# Nanobody substitutions against a bacterial UDP-glucose 6-dehydrogenase

Target, bacterial UDP-glucose 6-dehydrogenase (possibly a single domain): MQGKTVALWGLAFKPETDDMREAPALVLIDKLLKAGCKVRAYDPAAVQECKRRIGDTIYYACDMYDAVLDADVLMLVTEWKEFRLPSWAVIKKTMSRQIVLDGRNIYDKKEMEELGFVYHCIGK

Starting nanobody, numbered sequentially along the chain: QVQLQESGGGLVQAGGSLRLSCAASGSISSRDLVGWYRQAPGKQREFVAISFDDLTDYAGSVKGRFTISRDNAKNTVYLQMNSLEPEDTAVYYCNVRRRYGSYWGQGTQVTVSA

Here is the predicted structure of the unmutated complex.
Amino acid sequence: MQGKTVALWGLAFKPETDDMREAPALVLIDKLLKAGCKVRAYDPAAVQECKRRIGDTIYYACDMYDAVLDADVLMLVTEWKEFRLPSWAVIKKTMSRQIVLDGRNIYDKKEMEELGFVYHCIGK
Amino acid sequence: QVQLQESGGGLVQAGGSLRLSCAASGSISSRDLVGWYRQAPGKQREFVAISFDDLTDYAGSVKGRFTISRDNAKNTVYLQMNSLEPEDTAVYYCNVRRRYGSYWGQGTQVTVSA
Repeated sequence: MQGKTVALWGLAFKPETDDMREAPALVLIDKLLKAGCKVRAYDPAAVQECKRRIGDTIYYACDMYDAVLDADVLMLVTEWKEFRLPSWAVIKKTMSRQIVLDGRNIYDKKEMEELGFVYHCIGK
Repeated sequence: QVQLQESGGGLVQAGGSLRLSCAASGSISSRDLVGWYRQAPGKQREFVAISFDDLTDYAGSVKGRFTISRDNAKNTVYLQMNSLEPEDTAVYYCNVRRRYGSYWGQGTQVTVSA
């Protein structure tokens, strides 16, 4: 993972909040940074709370497309409604590698693979 | 560095149209991720539209009513807004993102009256 760029969609514990108490994103970010990764993250509500906790140790993207720009992998962490139907064509063109790790199990594996992504569901 | 200036905002009645322009001080290429965002009072800035190369995407609330376009030769980004609703009232910002930078305009106010 050294030197790879990881895009995160979601920081909050759950949709419709900025709450990061017990948020999986914080544990994940710590592990990624210790592995030498660069992290780009977007969340519609939790950016300020995340900054309060970890500062500018990661890049805070202004939307989901900014987060994936030149990323090697996209990880879905929080299942915000706006992440359900993105333009996968734009994402495919802007990522360095077309790898999607779905921590919330909201995408269809066959559909994602037909679009040209390597897809893994890693959520429960 | 790129300086961005929005224009074309104003007061319009519901059902009306406006065209926003965003003039850039430097070159815009097909490799720039270009977008429009908006922020209503008391709300967070929200995504409206993006353009990258020949691809576009829109927020669900504006799809079919708004069209992003750009003229790279003129270093200008446009947002055509049709069938405006009072809920579209906001300050509209244009944005250009490159691998190493993100550039924002200062915004233009759009107010849609019932």

All structures and outcomes here are computed predictions, and none has been measured in the lab.

Variant 1. Valine in place of the binder's Gly101, in CDR3, is predicted to be tolerated, with essentially no change. Neither residue makes steady contact with the target, so the added side chain appears to have nothing to grip. The starting design remains the baseline.

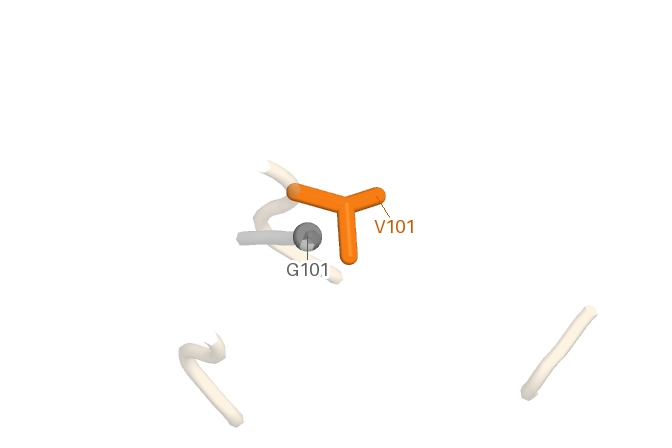
Valine in place of Gly101, with the old side chain gray and the new one orange; target residues, blue in these close-ups, are too distant to be drawn here. In every panel, a dashed line is a polar contact in that particular model; the description keeps to bonds found in a majority of the models.

Variant 2. Valine in place of Ile50 (CDR2), with tryptophan in place of Tyr100 (CDR3), is predicted to be advantageous. Val50 keeps target Tyr65 but loses Val90. Where Tyr100 had no steady partner, Trp100 lies against target Lys38, Arg40 and Tyr59, and binder Asp53 also settles against target Lys93. A broad indole suits aromatic rings and long basic side chains, making it the likelier contributor, though it is not tested alone. Both substitutions enter the baseline.

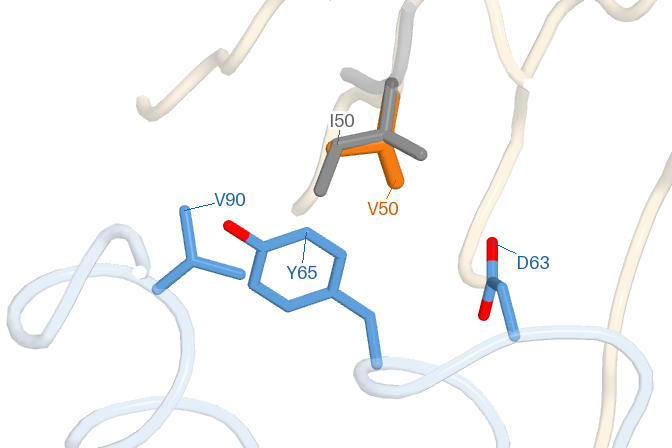
Valine in place of Ile50, with target Asp63, Tyr65 and Val90.

Variant 3. Isoleucine in place of both Leu33 (CDR1) and Val50 is expected to hurt. Position 33 leaves target Tyr65 for Leu69 and Thr94, while Ile50 contacts Tyr65 just as valine does. Binder Arg99 gains a salt bridge to target Asp70, but this is not enough. Leucine's shape may fit the Tyr65 ring better than a side chain branched near the backbone. The baseline stays.

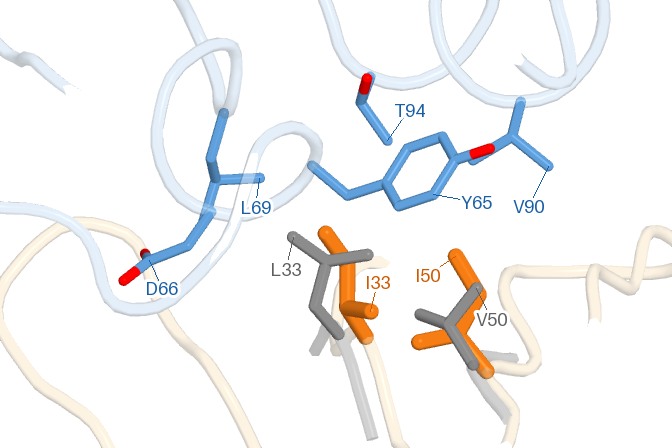
Isoleucines in place of Leu33 and Val50, with target Tyr65, Asp66, Leu69, Val90 and Thr94.

Variant 4. With asparagine in place of Asp53 and glutamine in place of Asp57, both in CDR2, the change is predicted to be damaging. Asn53 only grazes target Lys93, losing the salt bridge, and binder Asp54 loses its bridge to that lysine too. Gln57 still rests on target Tyr65 and Ser87 but lacks the hydrogen bond to Tyr65. Either loss of charge could be responsible, and neither substitution is kept.

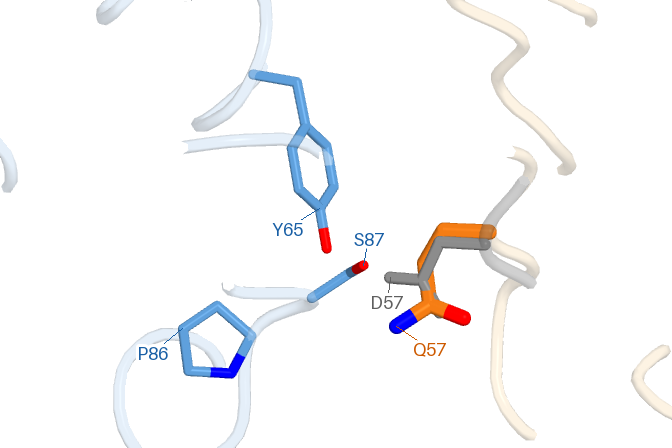
Glutamine in place of Asp57, with target Tyr65, Pro86 and Ser87.

Variant 5. Valine in place of both Arg97 and Trp100, in CDR3, is expected to hurt. Arg97 lies along target Cys62 and Asp66 and forms a salt bridge with Asp63, whereas Val97 reaches only Asp66 and Leu69. Val100 loses the whole target patch of Lys38, Arg40 and Tyr59. Valine seems too short for either role, so the baseline is unchanged.

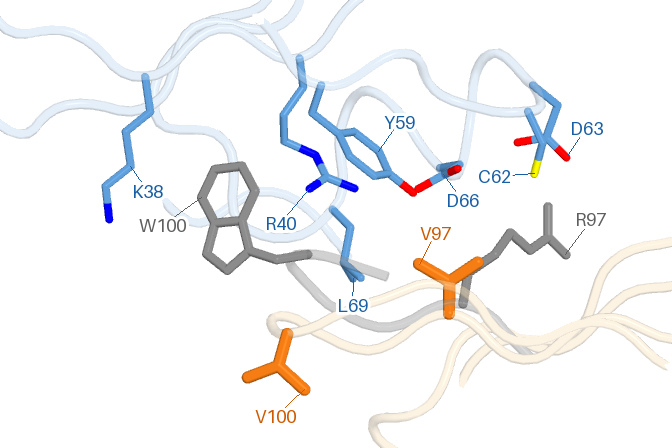
Valines in place of Arg97 and Trp100, with target Lys38, Arg40, Tyr59, Cys62, Asp63 and Asp66.

Variant 6. Tryptophan in place of Phe52 (CDR2), together with threonine in place of Ser102 (CDR3), is predicted to be severely damaging. In the baseline, Phe52 sits against target Lys93 and Thr94, and Ser102 brushes target Tyr59. The variant cannot be placed reliably on the target, so its contacts are unknown. Crowding by the larger ring is one possibility. Both substitutions are dropped.

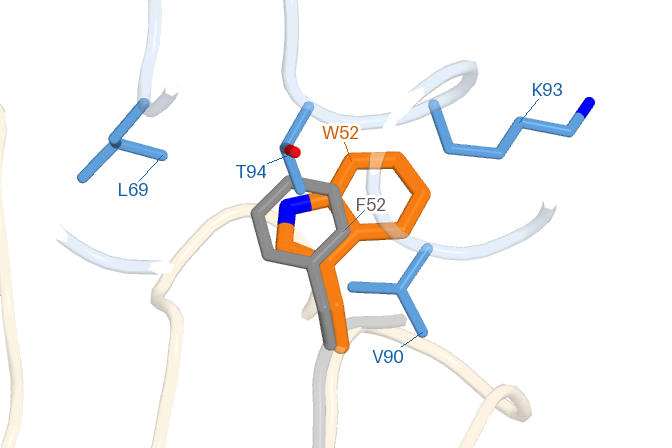
Tryptophan in place of Phe52, with target Leu69, Val90, Lys93 and Thr94.

Variant 7. Asparagine in place of Asp54, in CDR2, is predicted to be tolerated, leaving the design about level. The salt bridge to target Lys93 gives way to a faint contact. That bridge therefore looks dispensable, perhaps because binder Asp53 already pairs with the lysine. The baseline keeps Asp54.

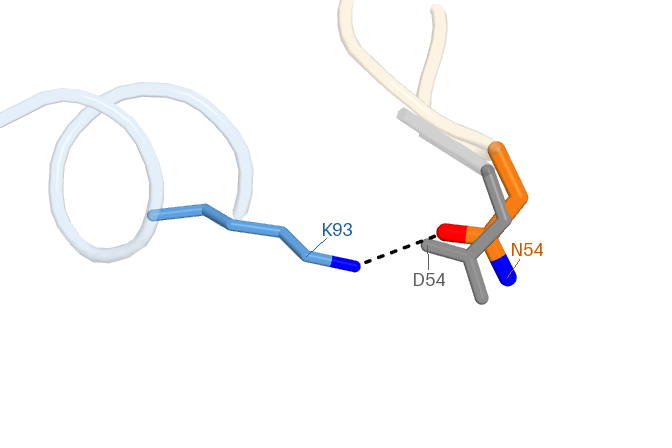
Asparagine in place of Asp54, with target Lys93.

Variant 8. Proline in place of Asp57 is expected to hurt. Aspartate lies against target Tyr65 and hydrogen-bonds to it; proline leaves that residue and contacts only Ser87 and Val90. Binder Asp53 also loses its close packing with target Lys93. As in variant 4, the hydrogen bond disappears, suggesting that it matters, although proline may also distort the backbone. Asp57 stays.

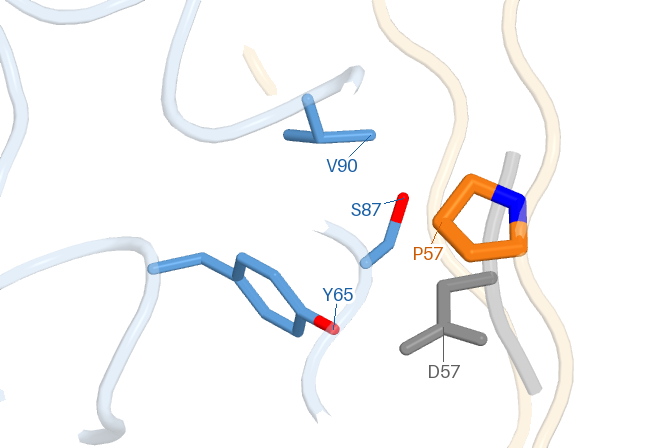
Proline in place of Asp57, with target Tyr65, Ser87 and Val90.

Variant 9. Severe damage is predicted for valine in place of Leu33 combined with serine in place of Arg98 (CDR3). Leu33 rests on target Tyr65, while Arg98 only skims target Arg40 and Leu69. No dependable binding arrangement emerges for the variant. Shortening Leu33 may leave a gap, or Arg98 may support its loop, and the two cannot be separated. The baseline stands.

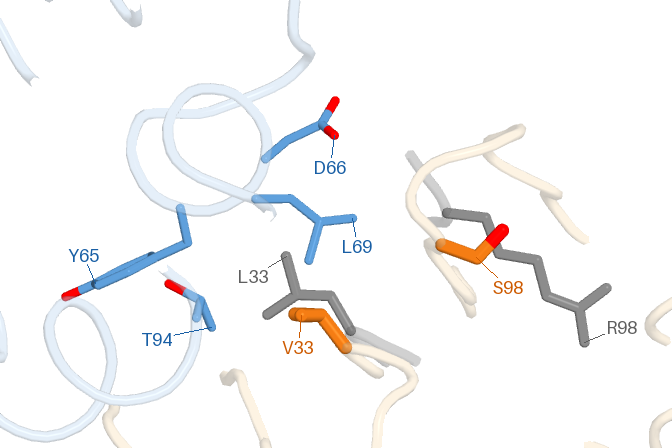
Valine in place of Leu33 and serine in place of Arg98, with target Tyr65, Asp66, Leu69 and Thr94.

Variant 10. Alanine in place of Ser102 is expected to help. Both residues make only marginal contact with target Tyr59, so the contacts do not explain the gain. Ala102 joins the baseline.

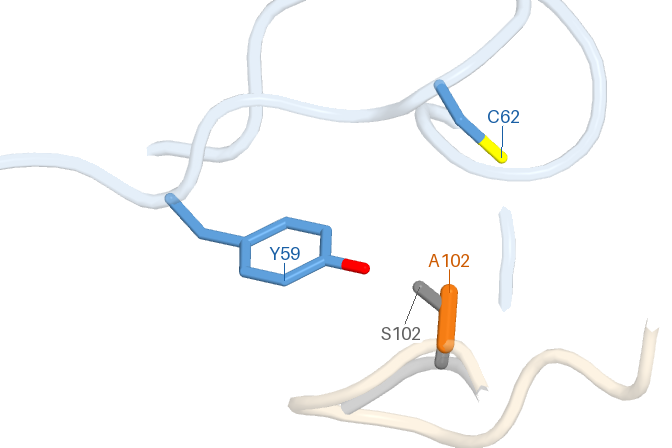
Alanine in place of Ser102, with target Tyr59 and Cys62.

Variant 11. Arginine in place of Phe52, with lysine in place of Arg98, is predicted to be damaging. Arg52 keeps target Lys93 and Thr94 and adds a hydrogen bond to the Lys93 backbone, but binder Asp54 loses its salt bridge there. Lys98 retains only a light touch on target Leu69, where arginine also skims Arg40, Tyr59 and Asp66. A positive charge beside Lys93 may cost more than the hydrogen bond returns. Neither substitution is retained.

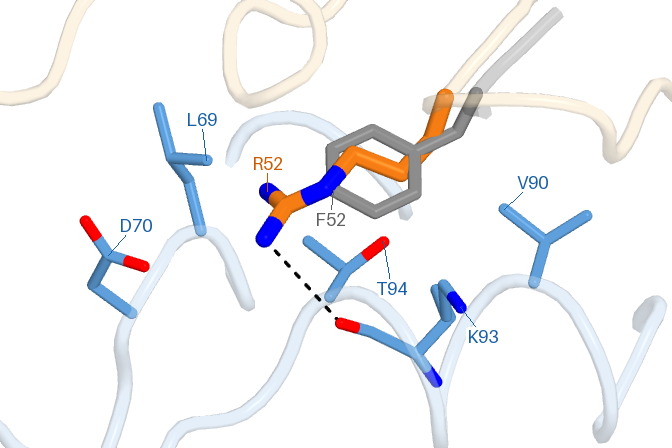
Arginine in place of Phe52, with target Leu69, Asp70, Lys93 and Thr94.

Variant 12. Glycine in place of Leu33 and asparagine in place of Arg99 (CDR3) are together expected to hurt badly. Gly33 gives up target Tyr65 and Asp66. Asn99 loses the backbone hydrogen bond to target Arg40 and only grazes Arg40, Leu69 and Asp70. Elsewhere, binder Arg97 leaves target Cys62, while binder Phe52 and Trp100 pick up target Leu69 and Thr5, respectively. A cavity left by the leucine is a plausible cause. The baseline is unchanged.

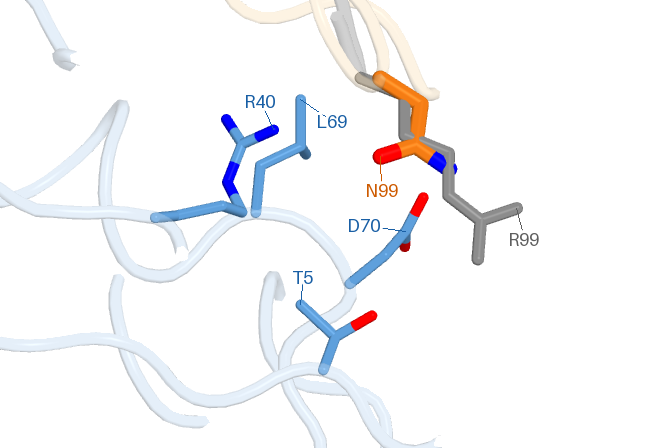
Asparagine in place of Arg99, with target Thr5, Arg40, Leu69 and Asp70.

Variant 13. Tyrosine in place of Arg97, paired with valine in place of Gly101, is predicted to be damaging. Tyr97 covers target Cys62, Asp63 and Asp66, but offers Asp63 a hydrogen bond instead of a salt bridge. Position 101 brushes target Tyr59 either way. Since Val101 is tolerated in variant 1, the lost positive charge is the likelier cause. The pair is set aside.

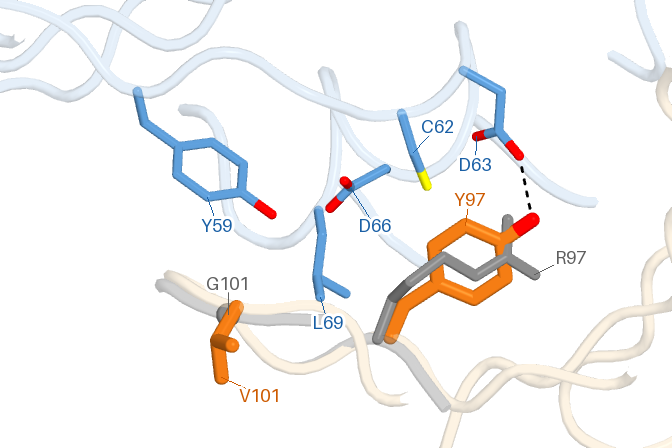
Tyrosine in place of Arg97 and valine in place of Gly101, with target Tyr59, Cys62, Asp63 and Asp66.

Variant 14. Serine in place of Thr56 (CDR2), with valine in place of Gly101, is predicted to be advantageous. Before and after, position 56 skims target Ser87 and Val90, and position 101 skims target Tyr59. Binder Trp100 gains target Thr5, while binder Tyr37 loses its packing against target Asp63. These small shifts offer no clear explanation. Both substitutions are carried forward.

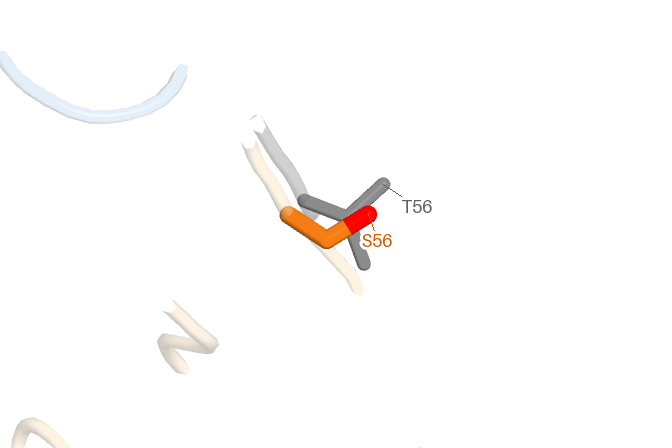
Serine in place of Thr56, with no target residue near enough to be drawn.

Variant 15. Leucine in place of Asp53, alongside tyrosine in place of Val101, is expected to hurt. Leu53 still lies against target Lys93 but cannot pair with its charge, and Tyr101, like valine, merely brushes target Tyr59. Binder Asp54 loses its bridge to Lys93, and binder Arg31 loses both a bridge to target Asp70 and a hydrogen bond to the Lys93 backbone. Asp53 may help organize this polar network. The baseline holds.

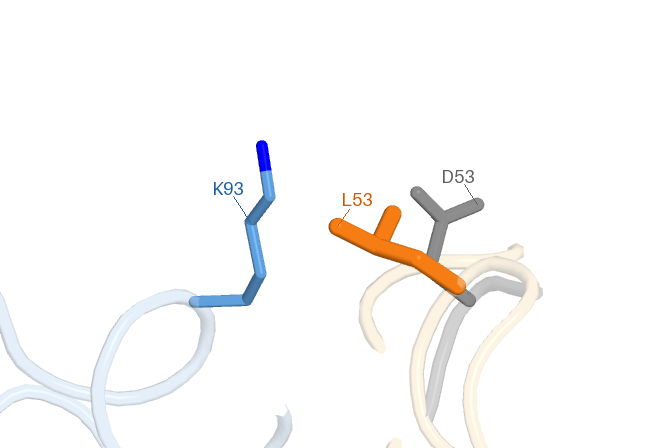
Leucine in place of Asp53, with target Lys93.

Variant 16. Leucine in place of Val34 (CDR1), together with proline in place of Arg99, is expected to help. Position 34 has no steady target contact in either form. Pro99 rests against target Leu69 and Asp70, giving up arginine's salt bridge to Asp70 and backbone hydrogen bond to target Arg40. Proline may stiffen CDR3 in a useful shape, or Leu34 may improve the binder's internal packing. Both enter the baseline.

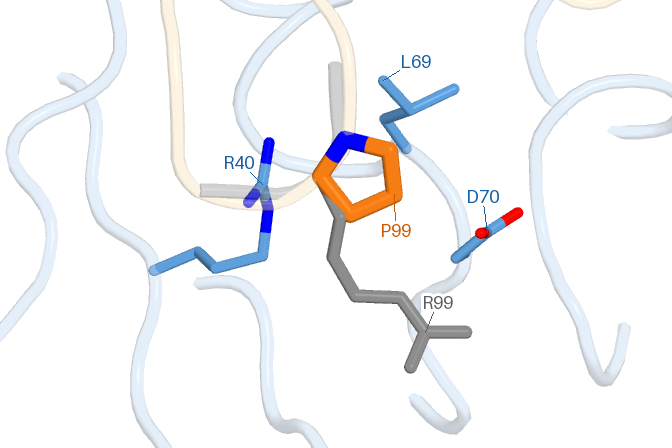
Proline in place of Arg99, with target Arg40, Leu69 and Asp70.

Variant 17. Histidine in place of Phe52, with serine in place of Trp100, is predicted to be damaging. His52 keeps target Lys93 and Thr94 and hydrogen-bonds to Thr94, but loses Leu69. Ser100 abandons target Thr5, Lys38, Arg40 and Tyr59. Binder Pro99 gains a backbone hydrogen bond to Arg40, and binder Asp54 loses its bridge to Lys93. The new hydrogen bonds apparently cannot replace the lost aromatic packing, and the baseline stays.

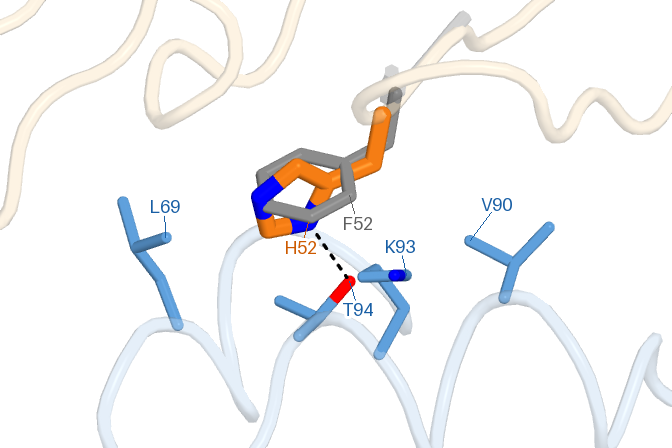
Histidine in place of Phe52, with target Leu69, Val90, Lys93 and Thr94.

Variant 18. Asparagine in place of Asp53, combined with tyrosine in place of Arg97, is predicted to be severely damaging. Asn53 loses target Lys93 entirely. Tyr97 contacts target Asp63, Tyr65 and Asp66, but leaves Cys62 and trades the Asp63 salt bridge for a hydrogen bond. Binder Arg31, Leu33 and Asp54 also lose their links to target Asp70, Asp66 and Lys93, respectively. Removing charge pairs at separate sites probably loosens the whole interface. Neither substitution is kept.

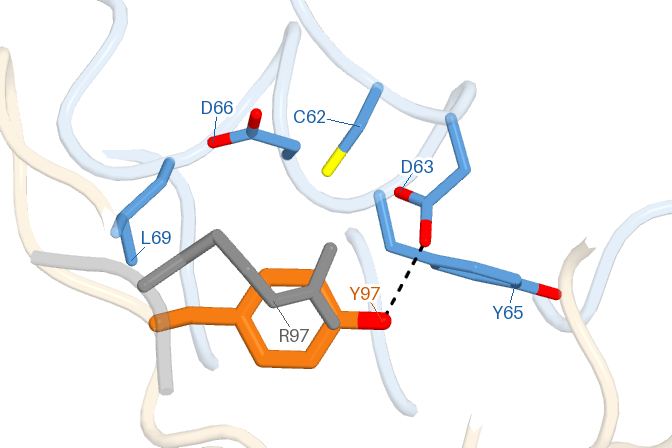
Tyrosine in place of Arg97, with target Cys62, Asp63, Tyr65, Asp66 and Leu69.

The best design is variant 16, which carries Leu34, Val50, Ser56, Pro99, Trp100, Val101 and Ala102. It is predicted to be far better than the start, with a confidently modelled interface.

Final nanobody: QVQLQESGGGLVQAGGSLRLSCAASGSISSRDLLGWYRQAPGKQREFVAVSFDDLSDYAGSVKGRFTISRDNAKNTVYLQMNSLEPEDTAVYYCNVRRPWVAYWGQGTQVTVSA

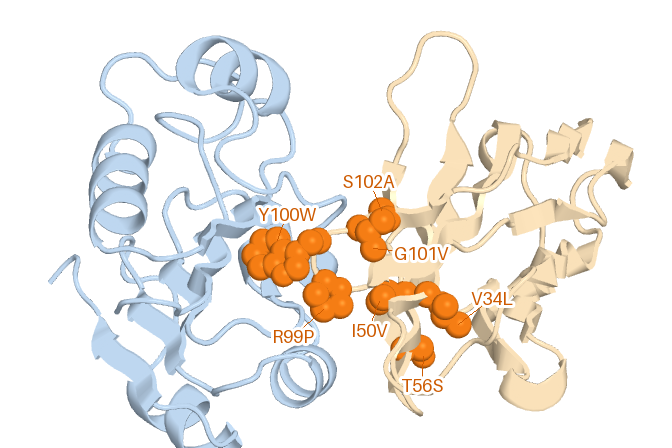
The final complex, with the target pale blue, the binder pale orange and side chains that differ from the start as orange spheres.

Around the target's helical Tyr65, the predictions favor hydrophobic cover from binder Leu33, Phe47 and Val50, plus a hydrogen bond from Asp57. Beside target Lys93 they favor an acid at binder position 53, with Phe52 and Leu55 supplying nonpolar contact along that helix; the charge on Asp54 appears optional. Target Asp63 is best met by the positive charge of binder Arg97, supported by a hydrogen bond from Tyr37. Binder Arg31 pairs with target Asp70, and binder Trp104 rests on target Cys62.

In CDR3, the predictions favor a large aromatic, Trp100, across target Thr5, Lys38, Arg40 and Tyr59, with Pro99 against target Leu69 and Asp70 and alanine at binder position 102. They disfavor shrinking or reshaping the binder's Leu33, shrinking Trp100, replacing Phe52 or Asp57, and neutralizing Asp53 or Arg97. Most of these preferences are inferred from paired substitutions, so each position's share remains uncertain.